Design review of a minibinder against FliW

The target was the flagellar assembly protein FliW from Ignavibacteriota: MKIQNKQFGEIEFEQNSVIKFDEGLLGFEELKQFLLITEKDGFFFWLTSIDQPEIIFPLFSIKLLNEELKPLESVEPFGIVKLDKEPQNITINLKAPVFIDQDNKIGYQKIVENEEYPVDYPLFTNN

The starting design was a 77-residue minibinder: NLKEEFFKALGKEKIEEIKKKLQEILKEIKAKYENKEEIKKEFKKEFKELYREYFDDDDEKVDAELIAFYIILARKL

Here is the predicted structure of the unmutated complex.
């Protein structure tokens, strides 16, 4: 199977690489099938829609932001990153993390009830 | 499998060059400062300048890898 977009060009993949989001993502509930694309040993992940390959969500591991390592089963939490030229404008969504189980090829997004987790958490402060 | 396709779409040599520059910057800062908080502050400042210099609005993969690599290095301080 093949998809194509501006960012990655042509991507050839097998069915067992497809990650299913039964409820989609917030604001993109119709998108239920994705590829998780990353560099070898990379920590930045690209959740790419199969049905609309121009729709791509940059993900960054929430574990890497937190210096405390917590054992998670097979499910890894990611925040959606908003990229920008100015480092102080770069944010990560900690309020609605994306959980991905790469072993079982399933994912979901949910809202966390903790007030310490904003939608637009800055990755870099001015100071 | 999909990790290898990321390499096909990304300028691997450019990313490795930039990662090497960032490591050299950290080494120079550690040679100049002894206090961990000063090292962290100076490293963040130098990273922000490097990021702006190499920012490519046509290739967000490079931008993202810079951010990820900086966070990993800064975490080890």
């Amino acid at each position: 199977m093949k998809i194509q977009n501006k960012q990655f060009g042509e991507i050839e993949f097998e069915q067992n690489s497809v990650i299913k989001f039964d409820e989609g993502l917030l604001g993109f509930e119709e998108l239920k099938q994705f590829l998780l694309i990353t560099e070898k040993d990379g920590f930045f992940f690209w959740l790419t829609s199969i049905d609309q390959p121009e729709i791509i969500f940059p993900l960054f591991s929430i574990k890497l932001l937190n210096e405390e390592l917590k054992p998670l089963e097979s499910v890894e939490p990611f925040g959606i990153v908003k990229l920008d030229k100015e480092p102080q404008n770069i944010t990560i969504n900690l309020k609605a993390p994306v959980f991905i189980d790469q072993d079982n090829k399933i994912g979901y997004q949910k809202i966390v009830e903790n007030e310490e987790y904003p939608v637009d958490y800055p990755l870099f402060t001015n100071n | 499998n999909l990790k290898e396709e990321f390499f096909k779409a990304l300028g691997k040599e450019k990313i490795e060059e930039i990662k090497k520059k960032l490591q050299e910057i950290l080494k120079e800062i550690k040679a100049k400062y002894e206090n961990k908080e000063e090292i962290k502050k100076e490293f963040k400042k130098e990273f922000k300048e490097l990021y702006r210099e190499y920012f490519d609005d046509d290739d967000e993969k490079v931008d993202a890898e810079l951010i990820a690599f900086y966070i990993i290095l800064a975490r080890k301080l």

The site centred on a hydrophobic surface formed by FliW F43, F44, W46, F60 and F124, covered by the binder's third helix. The second helix lay against the target's D84 to P87 loop, and the binder's N-terminal loop ran beside target I37 to K40. All structures here, and all gains, losses and ties, were computed rather than measured.

Round 1. The substitution was K to Y at position 44, in helix 2, where lysine had grazed target T125 and N127. For this variant, predicted binding was higher, and it was kept. The tyrosine rested against target F124 and T125 and hydrogen-bonded to the T125 backbone, probably extending the buried surface.

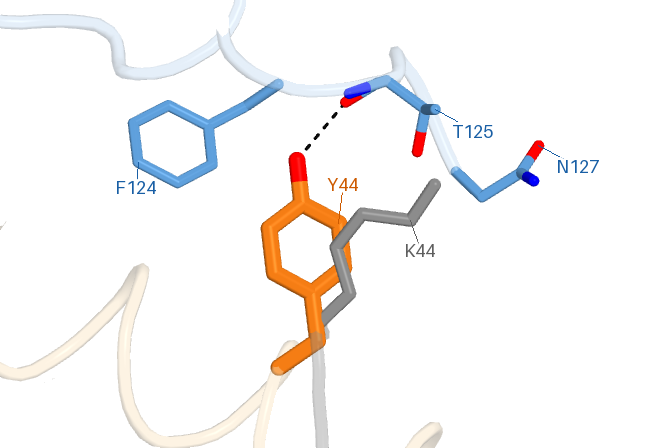
K to Y at position 44 near target F124, T125 and N127, with the old side chain gray, the new one orange and target residues blue. Only one of the repeated predictions is pictured each time, with dashes for its possible hydrogen bonds; only those that persist from model to model count as bonds in the text.

Round 2. A to K at position 68 replaced a helix 3 residue that lightly touched target F43 and F44. The variant was expected to bind more strongly than the best design so far, and replaced it. The pose shifted, and the lysine lay along target F43 and formed a salt bridge with E39, apparently using both its hydrocarbon stem and its charge.

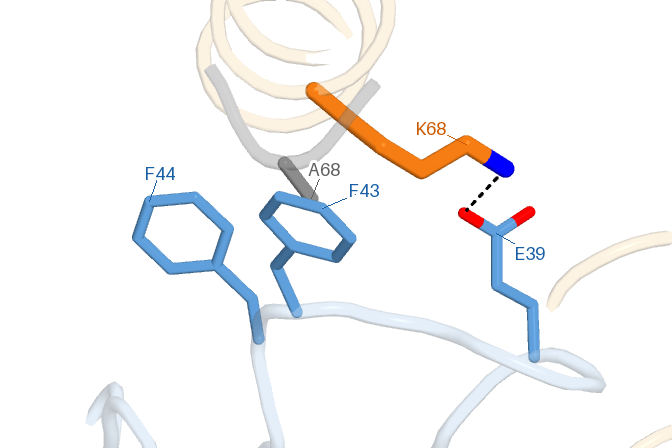
A to K at position 68, with target E39, F43 and F44.

Round 3. This round combined K to Y at position 3, D to R at 58, Y to S at 70 and I to F at 71. The old residues had touched target T38, K6 (faintly), F124 and F43, respectively. Per the model, the set probably impaired recognition severely, and it was dropped. No reliable pose emerged, so uncovering target F124 or crowding F43 remained only possible causes.

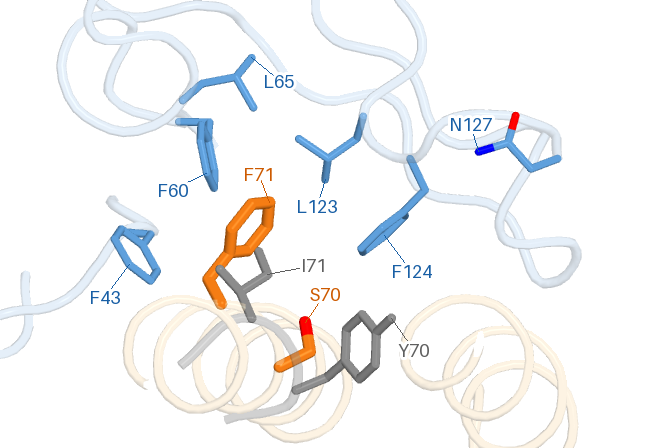
I to F at position 71 and Y to S at 70, with target F43, F60 and F124.

Round 4. The substitutions were A to F at position 9, F to Y at 47, R to Q at 52 and I to L at 72. The originals had met target F8, P87 and F124, K85 and E86, and F43, in that order. What the set did to predicted binding was weaken it greatly, and it was discarded. The binder could not be placed confidently. Glutamine could not preserve the salt bridge to target E86, but its share of the loss was unknown.

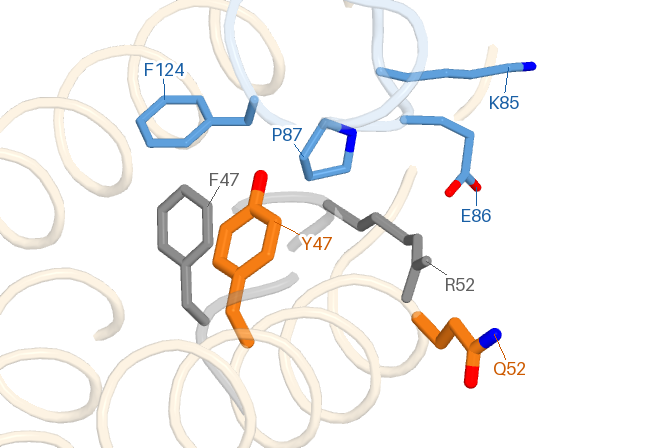
F to Y at position 47 and R to Q at 52, with target K85, E86, P87 and F124.

Round 5. F to R at position 6 replaced a ring lying against target T38, E39 and W46. Relative to the best design so far, this weakened the modelled association, and phenylalanine stayed. The arginine only brushed target F8, suggesting that a charged chain could not replace the nonpolar packing.

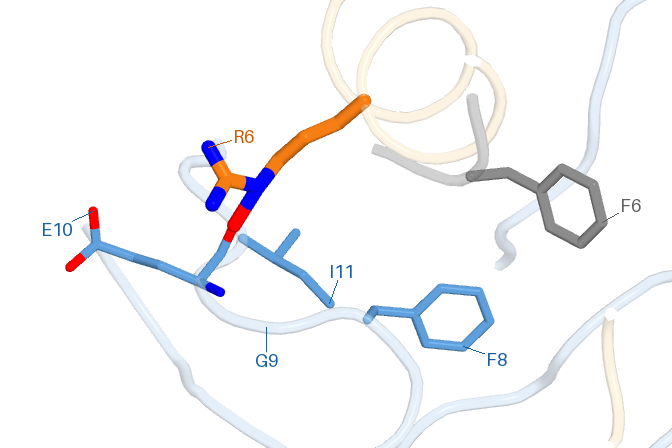
F to R at position 6, with target F8 to I11 and the old binder laid onto the new pose.

Round 6. K to L at position 3 came with F to N at 6, R to K at 52 and K to A at 61. Binder K3 had touched target T38, F6 and R52 had the partners described above, and K61 had engaged target Q7 and F8. In a word, the prediction was worse, and none was kept. The leucine reached target I11, L35 and I37, the lysine retained the salt bridge, and the alanine packed without hydrogen-bonding to Q7. The asparagine had no stable partner, a plausible but unisolated cause.

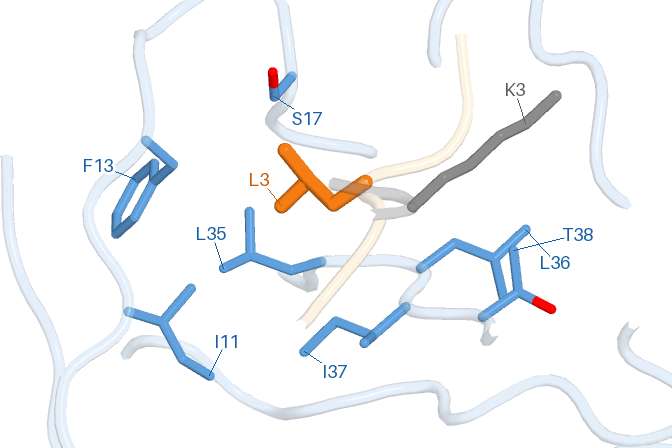
K to L at position 3, with target I11, L35, I37 and T38.

Round 7. The substitutions were L to A at position 2, E to I at 4, E to P at 60 and E to N at 65. Binder L2 had covered target S17 and L35, E4 lacked a steady partner, E60 met target Q7, W46 and L83, and E65 sat near target E39. For this set, computed binding was higher, and all four were carried forward. The isoleucine took over target S17 and L35, its backbone pairing with L36 and T38, while the alanine met target I19 and Q102. The proline rested on target Q7 and W46, and the asparagine hydrogen-bonded to E39. Both backbone pairing and relief of charge repulsion may have helped.

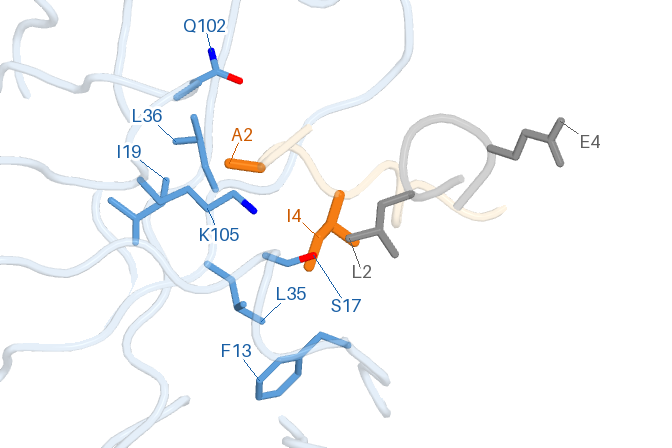
L to A at position 2 and E to I at 4, with target S17, I19, L35, L36 and Q102 and the old binder laid onto the new pose.

Round 8. I to V at position 72 shortened a helix 3 side chain touching target F43. The variant was expected to bind on par with the best design so far, and was not adopted. Valine still reached that ring, so the extra carbon seemed dispensable.

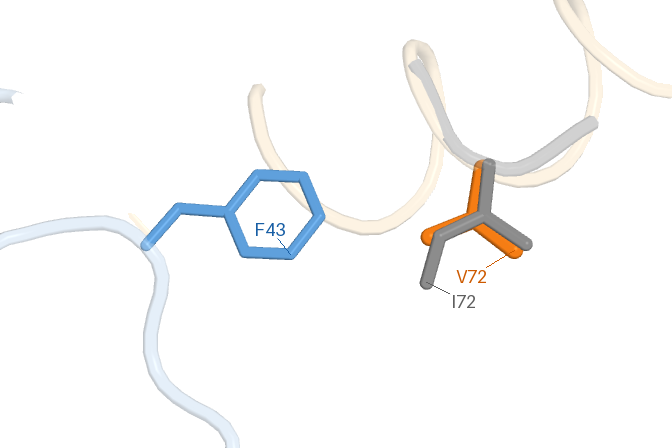
I to V at position 72, with target F43.

Round 9. K to I at position 68 replaced the lysine spanning target E39 and F43. Per the model, this probably impaired recognition, and lysine stayed. Isoleucine contacted target F43, F44 and F60, but the salt bridge vanished and binder I71 lost its contact with target F43. The added hydrophobic packing apparently did not compensate.

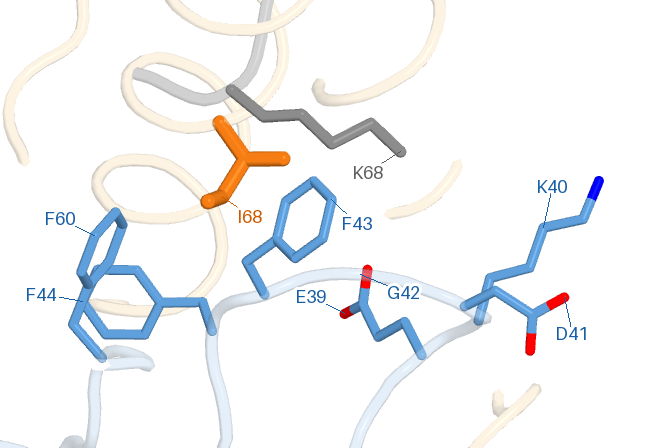
K to I at position 68, with target E39, F43, F44 and F60.

Round 10. R to K at position 75 changed a helix 3 residue hydrogen-bonded to the backbone of target L64. What this did to predicted binding was leave it about as it was, and arginine remained. Lysine merely skimmed target E67, suggesting that the hydrogen bond contributed little.

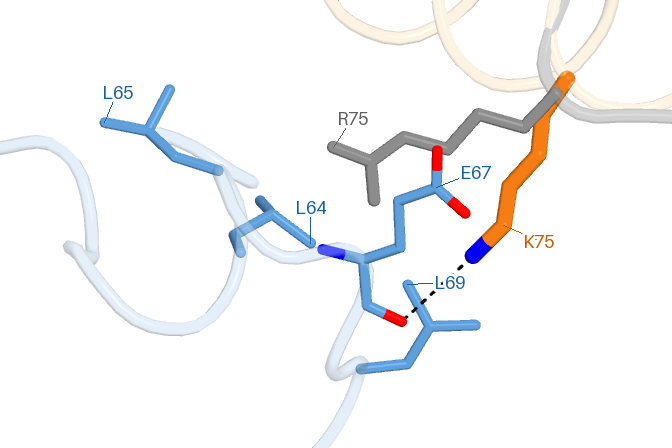
R to K at position 75, with target L64 and E67.

Round 11. A to H at position 2 enlarged the residue beside target I19 and Q102. Relative to the best design so far, this hardly altered the modelled association, and alanine stayed. Histidine instead touched and hydrogen-bonded to target K105, seemingly an even trade.

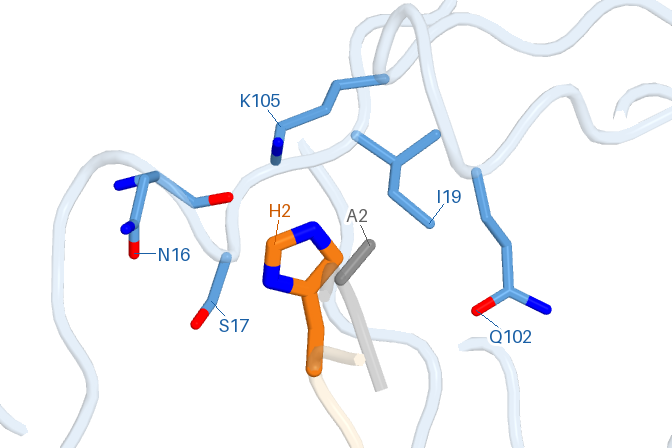
A to H at position 2, with target I19, Q102 and K105.

Round 12. This round combined F to K at position 7, G to N at 11, K to V at 48 and K to N at 61. Binder F7 had grazed target E39, G11 had no regular contact, K48 touched target P87, and K61 met target F8 and the Q7 backbone. Summed up in a word, the prediction was better, and all four were kept. Valine stayed on target P87, binder N61 hydrogen-bonded to target Q7, and positions 7 and 11 made no lasting contact. Elsewhere, binder K3 gained a backbone hydrogen bond to target Q102, and binder E5 settled against target K40. No single substitution could be credited.

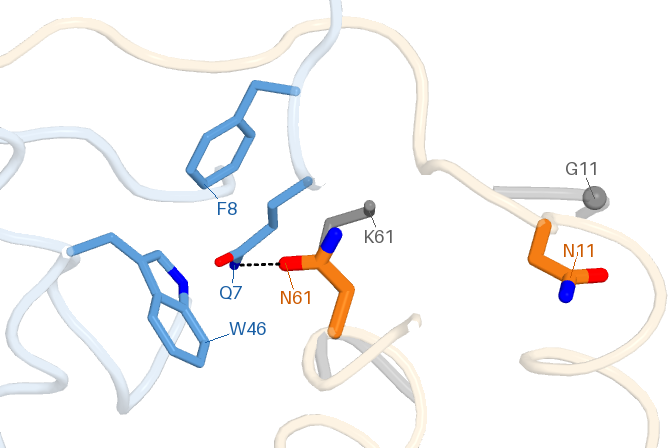
K to N at position 61 and G to N at 11, with target Q7, F8 and W46.

Round 13. I to V at position 4 trimmed the residue that touched target S17 and L35 and paired with L36 and T38. For this variant, predicted binding was steady, and isoleucine was retained. Valine leaned on target I37 instead but kept the backbone pairing, which probably mattered more than the exact side chain.

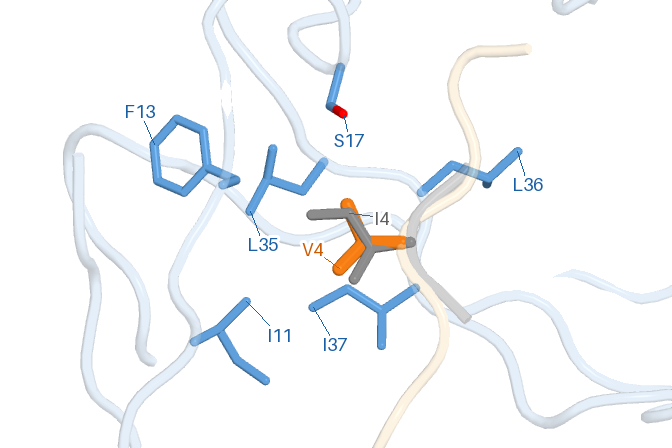
I to V at position 4, with target S17, L35, L36 and I37.

Round 14. The substitutions were N to S at position 1, K to Y at 3, F to P at 6 and F to V at 55. Binder N1 had brushed target Q102 and D103, K3 engaged target Q102, F6 met target F8 and the T38 backbone, and F55 covered target D84 and K85. The variant was expected to roughly match the best design so far, and was not adopted. Serine remained peripheral, tyrosine spread over target L36, T38, F45 and Q102, proline touched F8, I37 and E39, and valine kept only K85. New packing may have offset the lost backbone hydrogen bonds.

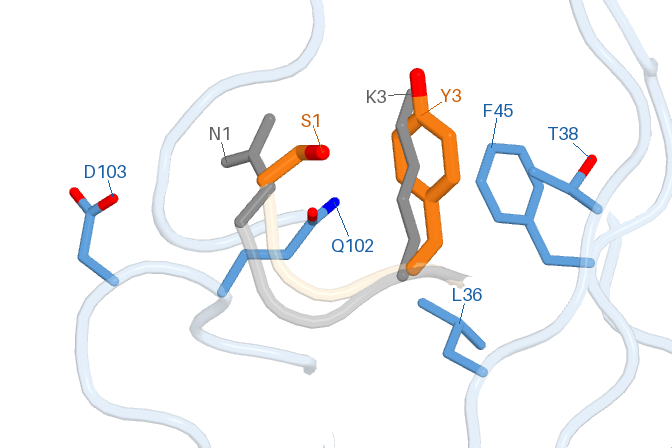
K to Y at position 3 and N to S at 1, with target L36, T38, F45 and Q102.

Round 15. R to Y at position 52 replaced the helix 2 arginine that lay on target K85 and formed a salt bridge with E86. Per the model, this probably impaired recognition severely, and arginine stayed. There was no trustworthy pose to inspect, but the lost charge or the rigid ring could have been responsible.

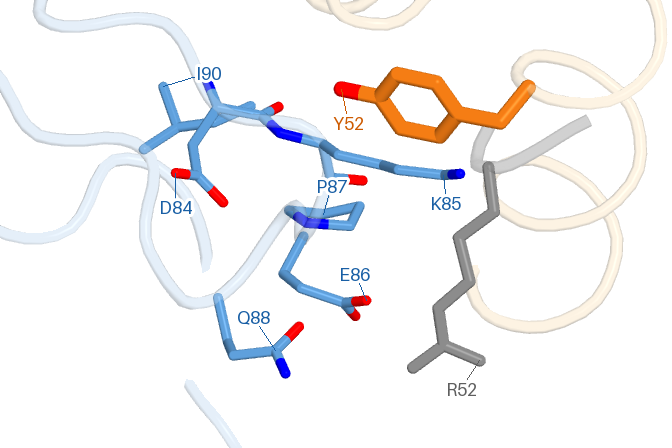
R to Y at position 52, with target K85, E86 and P87 and the variant laid onto the earlier design's pose.

Round 16. I to T at position 4 came with K to R at 41, F to Q at 55 and A to L at 64. Binder I4 had paired with target L36 and T38, K41 lacked a steady contact, F55 covered target D84 and K85, and A64 sat against target F44 and W46. What the set did to computed binding was weaken it greatly, and it was rejected. Leucine may have overfilled the space against the aromatic rings, but without a dependable pose the cause stayed open.

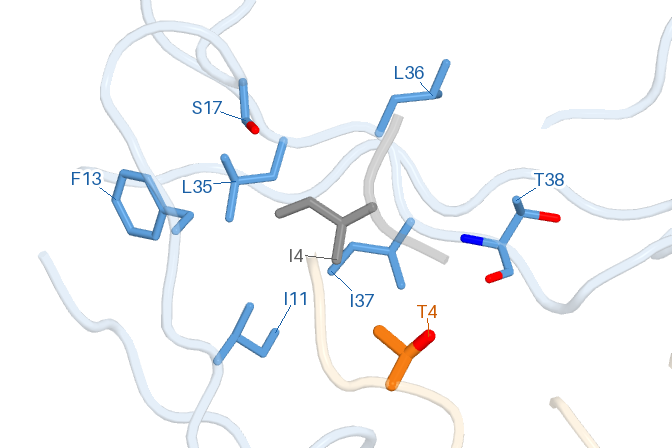
I to T at position 4, with target S17 and L35 to T38 and the variant laid onto the earlier design's pose.

The best design overall came from round 12, carried the substitutions of rounds 1, 2, 7 and 12, and was predicted to bind far better than the start: NAKIEFKKALNKEKIEEIKKKLQEILKEIKAKYENKEEIKKEFYKEFVELYREYFDDDDPNVDANLIKFYIILARKL

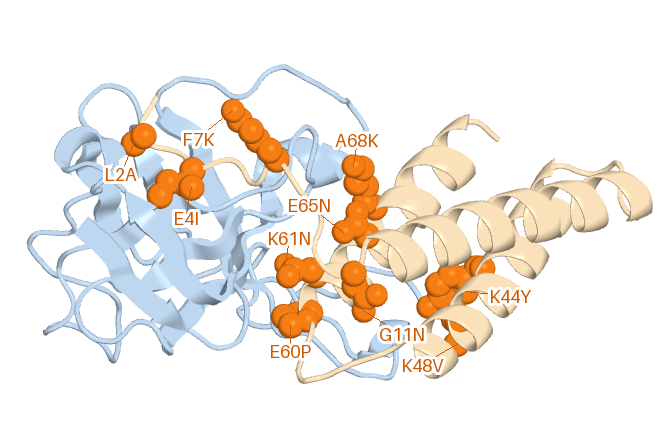
The final complex, with FliW pale blue, the binder pale orange and side chains that differ from the start as orange spheres.

The predictions favored a hydrophobic face over FliW's aromatic surface. Binder A64, I67, I71 and I72 covered target F43, F44, W46 and F60, while binder Y44, F47 and Y70 surrounded target F124. Binder V48, Y51 and F55 lined the target's D84 to P87 loop.

Around that face, they favored side chains suited to the target's acidic residues: a positive one at position 52 for target E86, and lysine at 68, which first paired with target E39 and finally bonded to the D41 backbone. With less certainty, they favored a neutral hydrogen-bonding residue at 65, isoleucine or valine at 4 with its backbone paired to target L36 and T38, and a nonpolar residue at 6. Positions 2, 72 and 75 tolerated the single substitutions tried.

The predictions disfavored tyrosine at 52, isoleucine at 68 and arginine at 6. Extra bulk at 64 or 71 and polar replacements at 4, 6, 55 or 70 also warranted caution, though those were seen only alongside other substitutions.